# A minibinder against mouse calmodulin-like protein 4

The binder covers a largely helical surface of mouse calmodulin-like protein 4, where hydrophobic patches lie among charged side chains, many of them acidic. It has 69 residues and meets this surface with two helices.

Target sequence: MAKFLSQDQINEYKECFSLYDKQQRGKIKATDLLVSMRCLGASPTPGEVQRHLQTHGIDKNGELDFSTFLTIMHMQIKQEDPKKEILLAMLMADKEKKGYIMASELRSKLMKLGEKLTHKEVDDLFKEAGIEPNGQVKYDTFIQRITIPVRDY

Starting binder: MKKKAKRLKKRLKRRKRIVLIRSTFMYFILSKKIEENGDDDEELKEELEEYMEDTREAIKALKKLIKKV

Modelled complex:
């Protein structure tokens, strides 16, 4: 487990876990598992969370410690494929199957749908992903760039 | 300047961005499926609403972490 997680990743997970460990007893409620996993970028369904709890013998009124939380996060991330998820969405938007969508269309969807990103948030994303404001966004390039770890320099 | 805290803050901000992006694409996918199934797919509508509520909770939590660091 720790072999595949950097100290930075462990610290990130611990900070999120600590938000829900209100009594500082090293445990969080089972009812907080789904949202704490979503905070760290996992996308479990309620059914997947229930299976994780069942696997570890935790009922809905139970609690789990940080070690169990790390194990569940590892298993969930290992089974997820966010690359396929984003690709599906972009293919649904690219009806002509050109292999790209226009940056203006991506901006519009990000700003109009879901939580609706601000202009600044989209600008920051485009800068990080190397997207020209009036250019084309190729699916594999976009997905690769948004999954690249942030460098501290 | 604390290098460790600065790196954690950067990772949390990137995490928030990823959550926002995935939620937007998932919203698009689910909305299109609801449209394809007509007006009566209450199960998919509930799934979309639950997904968005969970997303808002996660964003709120991430904002707290970023401010704390």
């Amino acid at each position: 487990m720790a072999k595949f997680l950097s100290q930075d990743q462990i610290n990130e997970y611990k900070e999120c876990f600590s938000l829900y460990d209100k009594q500082q007893r090293g445990k969080i409620k089972a009812t907080d598992l789904l949202v704490s996993m979503r905070c760290l970028g996992a996308s479990p369904t309620p059914g997947e969370v229930q299976r994780h709890l069942q696997t570890h013998g935790i009922d809905k009124n139970g609690e789990l410690d940080f070690s169990t939380f790390l194990t569940i996060m590892h298993m969930q991330i290992k089974q997820e494929d966010p690359k396929k998820e984003i690709l599906l969405a972009m293919l649904m938007a690219d009806k002509e199957k050109k292999g790209y969508i226009m940056a203006s269309e991506l901006r519009s969807k990000l700003m109009k749908l879901g939580e609706k990103l601000t202009h600044k948030e989209v600008d920051d994303l485009f800068k990080e992903a190397g997207i020209e404001p009036n250019g084309q966004v190729k699916y594999d390039t976009f997905i690769q760039r948004i999954t690249i770890p942030v460098r501290d320099y | 300047m604390k290098k460790k805290a600065k790196r954690l803050k950067k990772r949390l901000k990137r995490r928030k961005r990823i959550v926002l992006i995935r939620s937007t694409f998932m919203y698009f996918i689910l909305s299109k499926k609801i449209e394809e199934n007509g007006d009566d797919d209450e199960e998919l509508k509930e799934e979309l609403e639950e997904y968005m509520e969970d997303t808002r909770e996660a964003i709120k939590a991430l904002k707290k972490l970023i401010k704390k660091v």

All structures and outcomes here are a computational model's predictions, with nothing measured in a laboratory. Each mutant is made from and compared with the incumbent, the best design so far.

## Charged and polar contacts

Q: What does Lys16Arg do in binder helix 1?

A: Predicted binding is about unchanged, and the starting design stays. Arginine turns a glancing contact with target Glu121 into a salt bridge, but binder Lys68 loses its bridge to target Glu15, perhaps offsetting the gain.

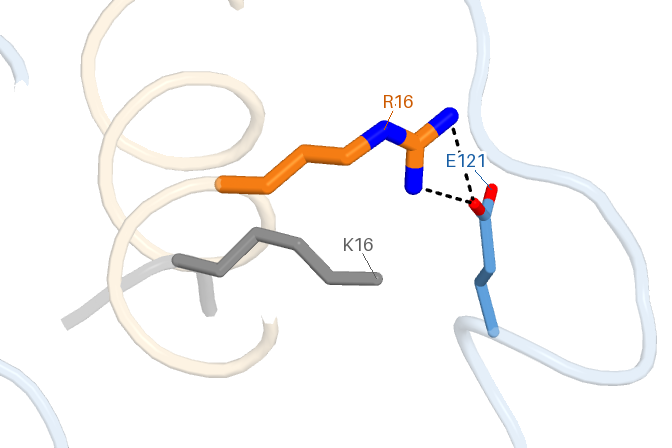
Lys16Arg beside target Glu121, with the old side chain gray, the new one orange and the target's residues blue. Here and below, any dashes link polar atoms that lie close in one sampled model; the text goes by what most predictions agree on, which may be fewer bonds.

Q: How does Arg7Met + Ile21Gly fare in the same helix?

A: Predicted affinity falls, and the pair is dropped. In the incumbent, Arg7 pairs with target Asp8 and Ile21 rests on target Leu125. The mutant cannot be placed reliably; lost charge, lost bulk or glycine's tendency to loosen helices could each contribute.

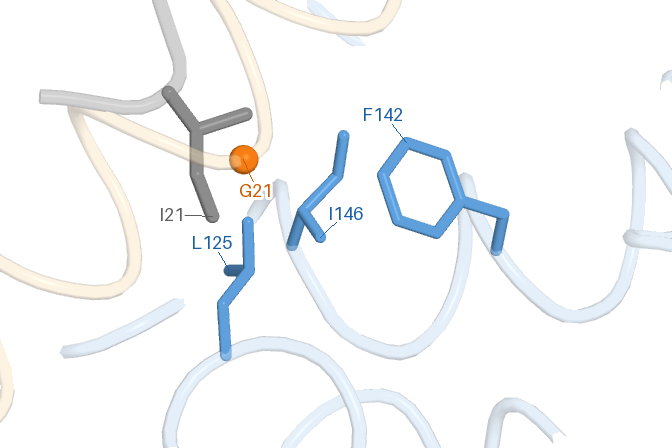
Ile21Gly with target Leu125, Phe142 and Ile146.

Q: What follows from Arg22His + Glu57Tyr, one mutation in each helix?

A: This mutant is expected to be a weaker binder and is set aside. Binder Arg22 bridges to target Glu80 and Glu85 and hydrogen-bonds to the target Gly41 backbone, whereas binder Glu57 only grazes target Val35. Histidine, shorter and mostly neutral, probably cannot replace arginine, though the new arrangement is uncertain.

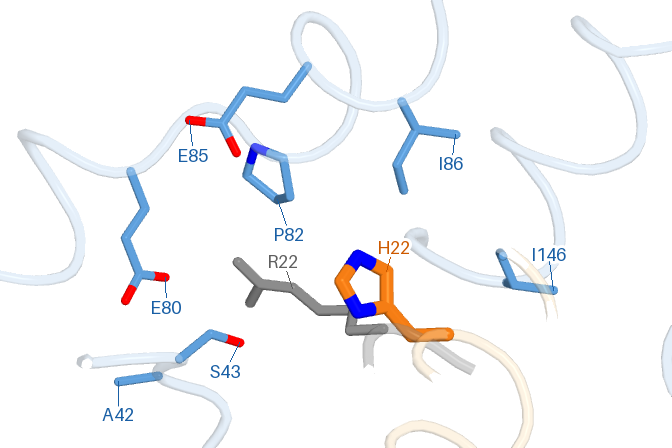
Arg22His with target Ser43, Glu80, Pro82 and Glu85.

Q: What about Arg22Asn + Ala61Lys?

A: Predicted binding is reduced, so the incumbent stands. Asparagine removes the same positive charge, while lysine may crowd the spot where Ala61 of binder helix 2 meets target Cys39. No dependable structure emerges, and either mutation could be responsible.

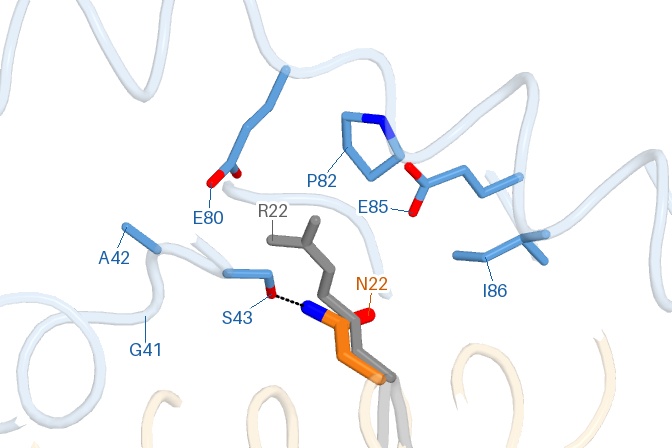
Arg22Asn with target Gly41, Glu80, Pro82 and Glu85.

Q: How does Arg15Tyr + Arg56Asp compare?

A: It is a poorer predicted binder and is discarded. In binder helix 1, Arg15 pairs with target Glu12 and hydrogen-bonds to the target Leu40 backbone; in helix 2, Arg56 pairs with target Glu115. The mutant's placement is unclear, but removing two positive charges plausibly suits this acidic surface badly.

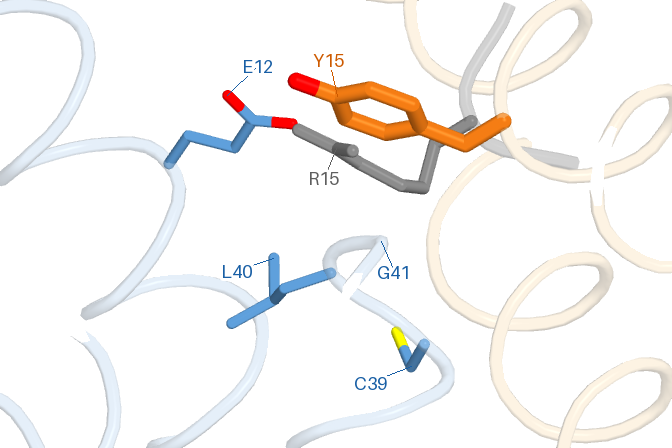
Arg15Tyr with target Glu12, Cys39, Leu40 and Gly41.

Q: What happens with Arg56Glu alone?

A: Predicted affinity holds about level, and Arg56 is retained. Its salt bridge gives way to a like charge near target Glu115, while contacts shift elsewhere: binder Ser23 gains a hydrogen bond to that residue's backbone. The bridge appears dispensable, which casts suspicion on Arg15Tyr in the previous pair.

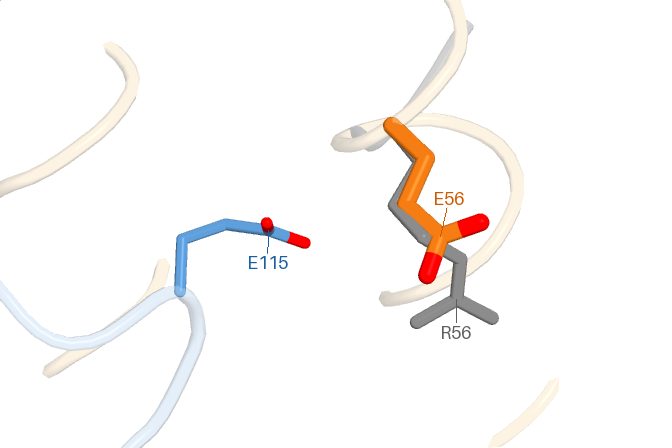
Arg56Glu near target Glu115, with the old binder laid onto the new pose.

Q: What is the effect of Arg15Phe + Ala58Gly?

A: The pair is expected to reduce affinity and is not kept. Phenylalanine cannot make arginine's polar bonds, and glycine removes the helix 2 methyl group that touches target Arg38 and Cys39. Either loss may matter, and the mutant's own contacts are unresolved.

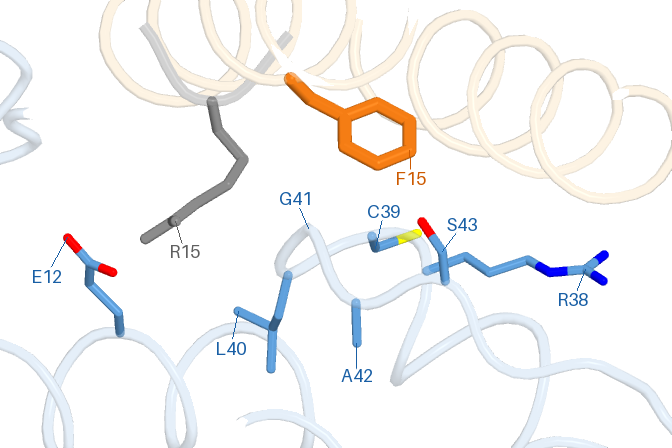
Arg15Phe with target Glu12, Cys39, Leu40 and Gly41.

## The target's Cys39 and Ala89 patches

Q: What does Leu62Ile do in binder helix 2?

A: Predicted affinity rises, making this the incumbent. Both isomers lie against target Cys39, but helix 1 gains contacts: Ile21 reaches target Leu110, Arg22 hydrogen-bonds to target Ser43, and Ser23 to the target Glu115 backbone. The altered branching may subtly reseat the binder.

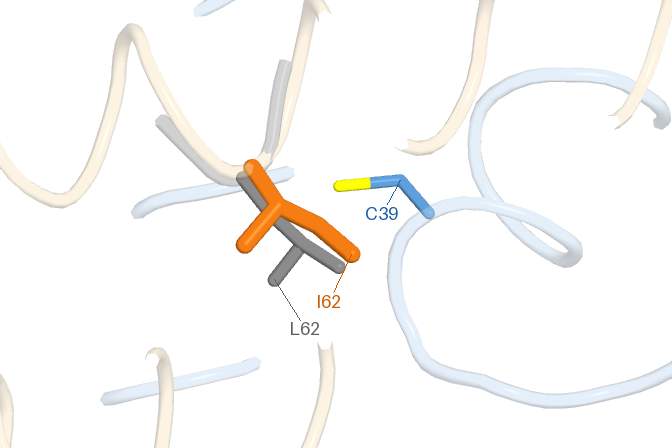
Leu62Ile beside target Cys39.

Q: How does Phe25Arg fare in binder helix 1?

A: Predicted affinity falls sharply, and phenylalanine stays. Its ring nestles among target Ile86, Ala89, Met90 and Phe142. The mutant has no trustworthy placement, probably because burying a charge in this hydrophobic pocket is costly.

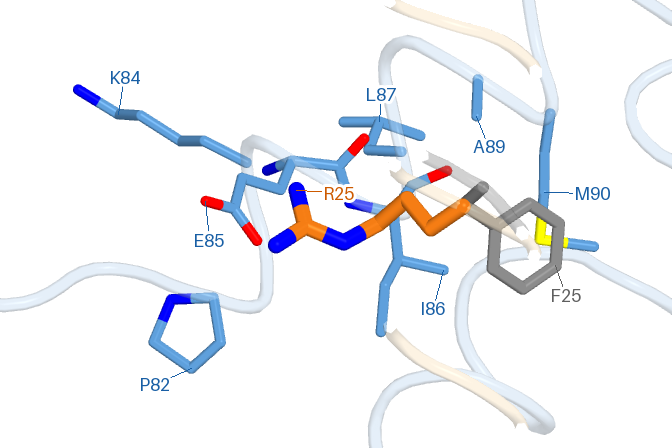
Phe25Arg laid onto the earlier design's pose, with target Ile86, Ala89 and Met90.

Q: What comes of Arg15Trp + Lys32Leu?

A: This is a far poorer predicted binder and is dropped. Binder Lys32 lies along target Met92 in the incumbent, and tryptophan cannot reproduce Arg15's bridge to target Glu12. The new contacts are uncertain. All three aromatic replacements of Arg15 accompany losses, though each comes with a second mutation.

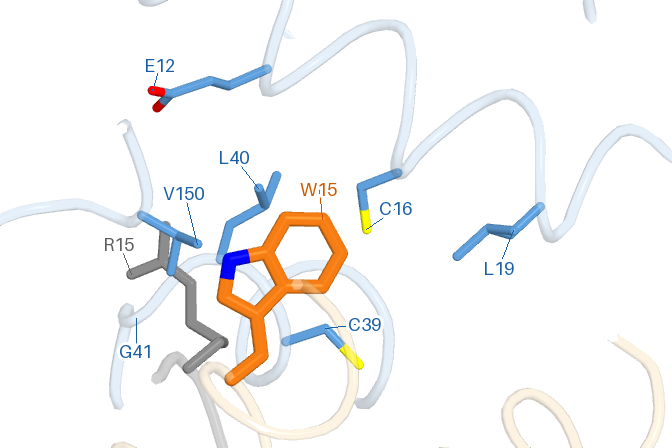
Arg15Trp with target Glu12, Cys16, Leu19 and Leu40.

Q: How does Ala58Thr + Leu65Arg affect things in helix 2?

A: Predicted binding is essentially unchanged, and neither mutation is carried forward here. Threonine keeps alanine's contact with target Arg38. Arginine adds a salt bridge to target Glu15 and still touches target Cys16 and Leu19, its hydrocarbon stem presumably standing in for leucine.

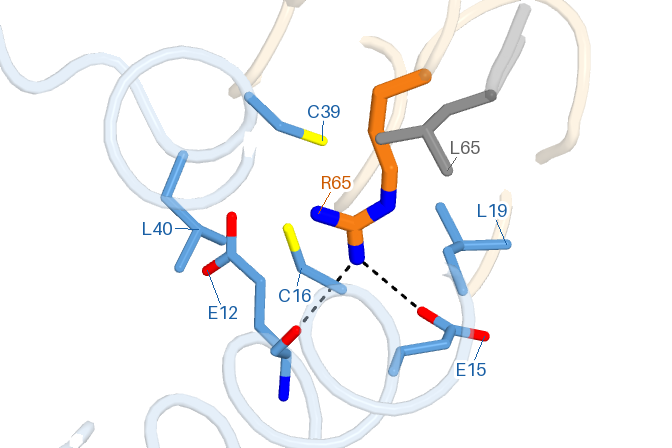
Leu65Arg with target Glu15, Cys16 and Leu19.

Q: What does Ile29Thr do in helix 1?

A: It is expected to enhance affinity and joins the incumbent. Isoleucine sits against target Leu88 and Ala89, whereas the smaller, more polar threonine only brushes target Ala89 and Met92. The contacts do not explain the gain.

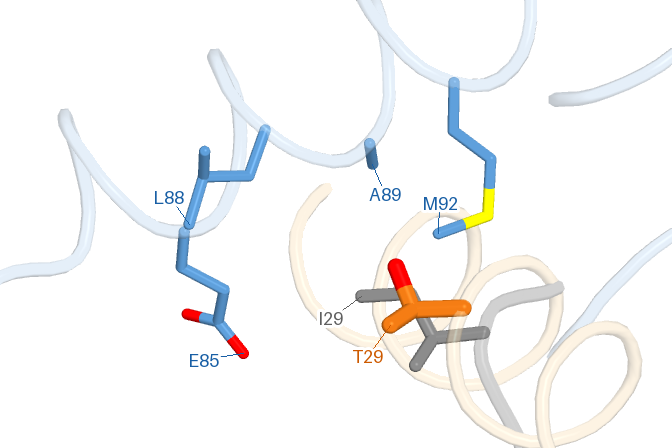
Ile29Thr with target Glu85, Leu88, Ala89 and Met92.

## The target's Glu115 loop and helical surfaces

Q: What follows from Ile18Leu + Leu20Ile in helix 1?

A: Predicted binding is improved, and both are kept. Binder residue 18 still meets target Ile146, while residue 20 adds target Lys116 to its contacts with Glu115 and Leu117. Binder Thr24 also gains contact with target Leu113. A closer fit to this loop may help, but neither mutation is tested alone.

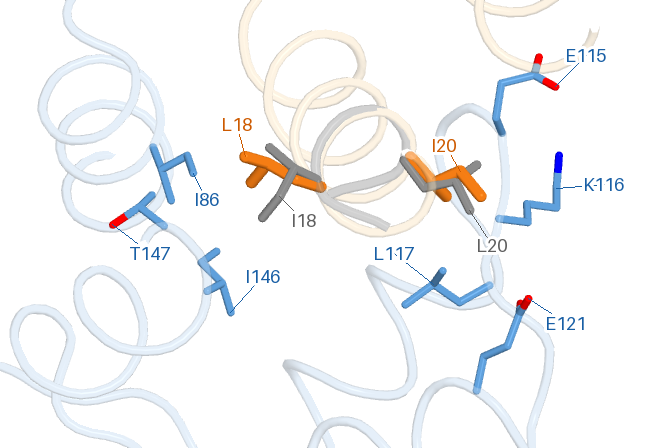
Ile18Leu + Leu20Ile with target Glu115, Lys116, Leu117 and Ile146.

Q: How does Leu8Lys + Ile66Glu, near the binder's ends, compare?

A: It is expected to be a stronger binder and becomes the incumbent. Leucine's contact with target Glu12 gives way to a lysine salt bridge with target Glu15, a plausible match for this acidic patch. Binder residue 66 makes no lasting target contact in either form, but glutamate may suit an exposed site, so credit cannot be assigned.

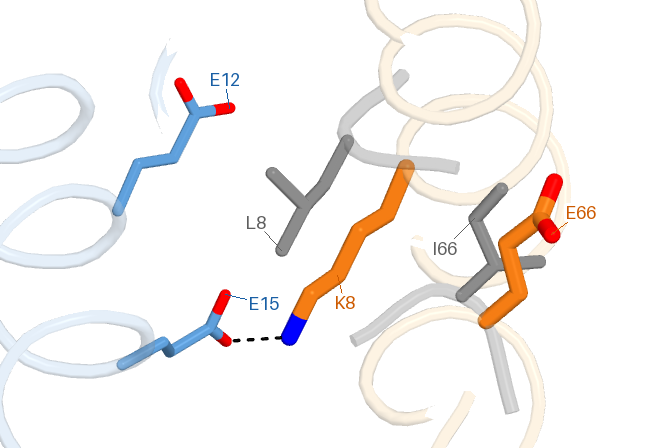
Leu8Lys + Ile66Glu with target Glu12 and Glu15.

Q: What does Ala58Thr do on its own?

A: Predicted affinity rises, and threonine is adopted. It touches target Cys39 as well as Arg38, perhaps filling a small gap. Elsewhere, binder Lys4 gains a bridge to target Asp8 while binder Arg22 loses one to target Glu80. The earlier neutral result may reflect the accompanying Leu65Arg or the different background.

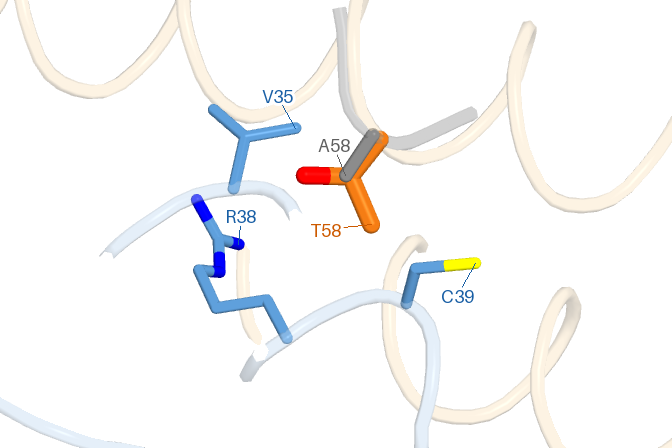
Ala58Thr with target Val35, Arg38 and Cys39.

Q: What is the effect of Ile20His + Thr58Phe?

A: Predicted binding is greatly reduced, and the incumbent stands. Histidine hydrogen-bonds to the target Glu115 backbone but loses target Lys116, while phenylalanine keeps threonine's partners. Binder Arg14 loses its bridge to target Glu128, and binder Leu18 leaves target Ile146, suggesting that one or both rings displace the binder.

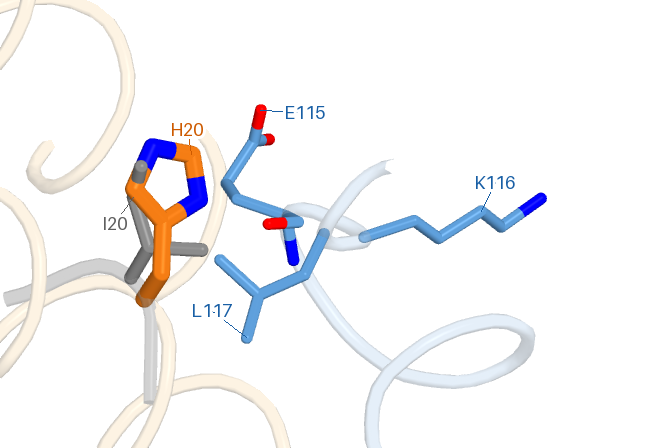
Ile20His with target Glu115, Lys116 and Leu117.

Q: How does Thr24Phe + Phe28Ser fare in helix 1?

A: The mutant is expected to be a much weaker binder and is discarded. Binder Phe28 covers target Met92, Ala93, Lys109 and Leu113, and serine holds none of them. Phenylalanine at 24 keeps threonine's neighbors but loses its hydrogen bond to the target Leu113 backbone. Both losses may contribute.

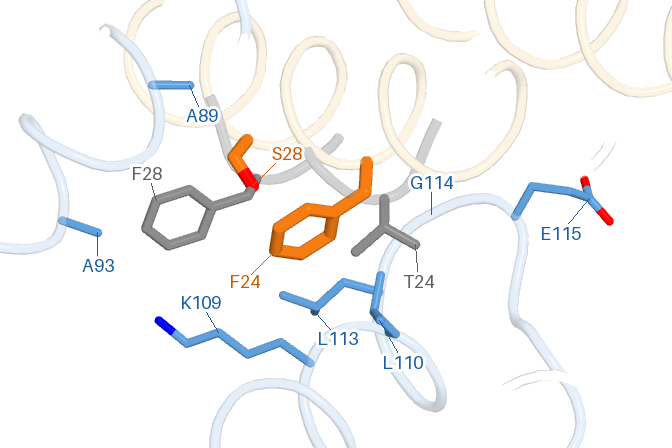
Thr24Phe + Phe28Ser with target Ala93, Lys109, Leu110 and Leu113.

Q: What happens when Thr29Ile restores the original residue?

A: Predicted affinity hardly moves, so threonine stays. Isoleucine touches target Glu85, Leu88 and Ala89 in addition to Met92, without evident benefit. Threonine's earlier advantage may therefore depend on the surrounding sequence.

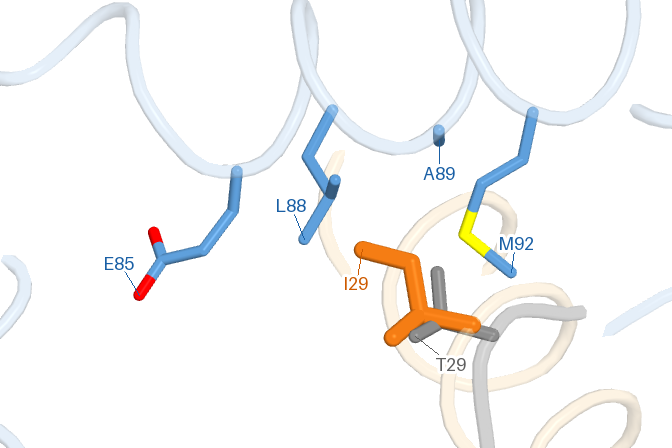
Thr29Ile with target Glu85, Leu88, Ala89 and Met92.

## The whole interface

The best design, a far better predicted binder than the start, carries Leu8Lys + Ile18Leu + Leu20Ile + Ile29Thr + Ala58Thr + Leu62Ile + Ile66Glu.

Final binder: MKKKAKRKKKRLKRRKRLVIIRSTFMYFTLSKKIEENGDDDEELKEELEEYMEDTRETIKAIKKLEKKV

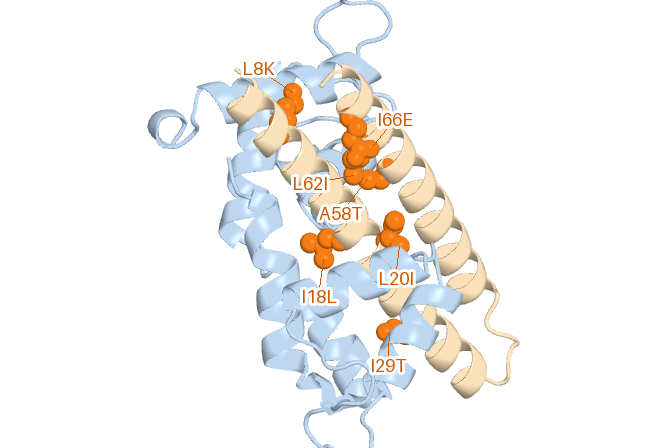
The final complex, with the target pale blue, the binder pale orange and side chains that differ from the start as orange spheres.

The predictions favor a hydrophobic center on binder helix 1: Phe25 most clearly, with Ile21 and Phe28 supported by paired mutations. Around it they favor positive side chains at 8, 15 and 22, near target acids and backbone oxygens, and branched aliphatic ones at 18 and 20. On helix 2, Thr58 and Ile62 suit the surface around target Cys39, while positions 56 and 65 appear tolerant.

They argue against a charge at binder position 25 and, on evidence from pairs only, against aromatics at 15, replacing Arg22, glycine at 21 or 58, rings at 20 and 58, and shifting aromatic bulk from 28 to 24.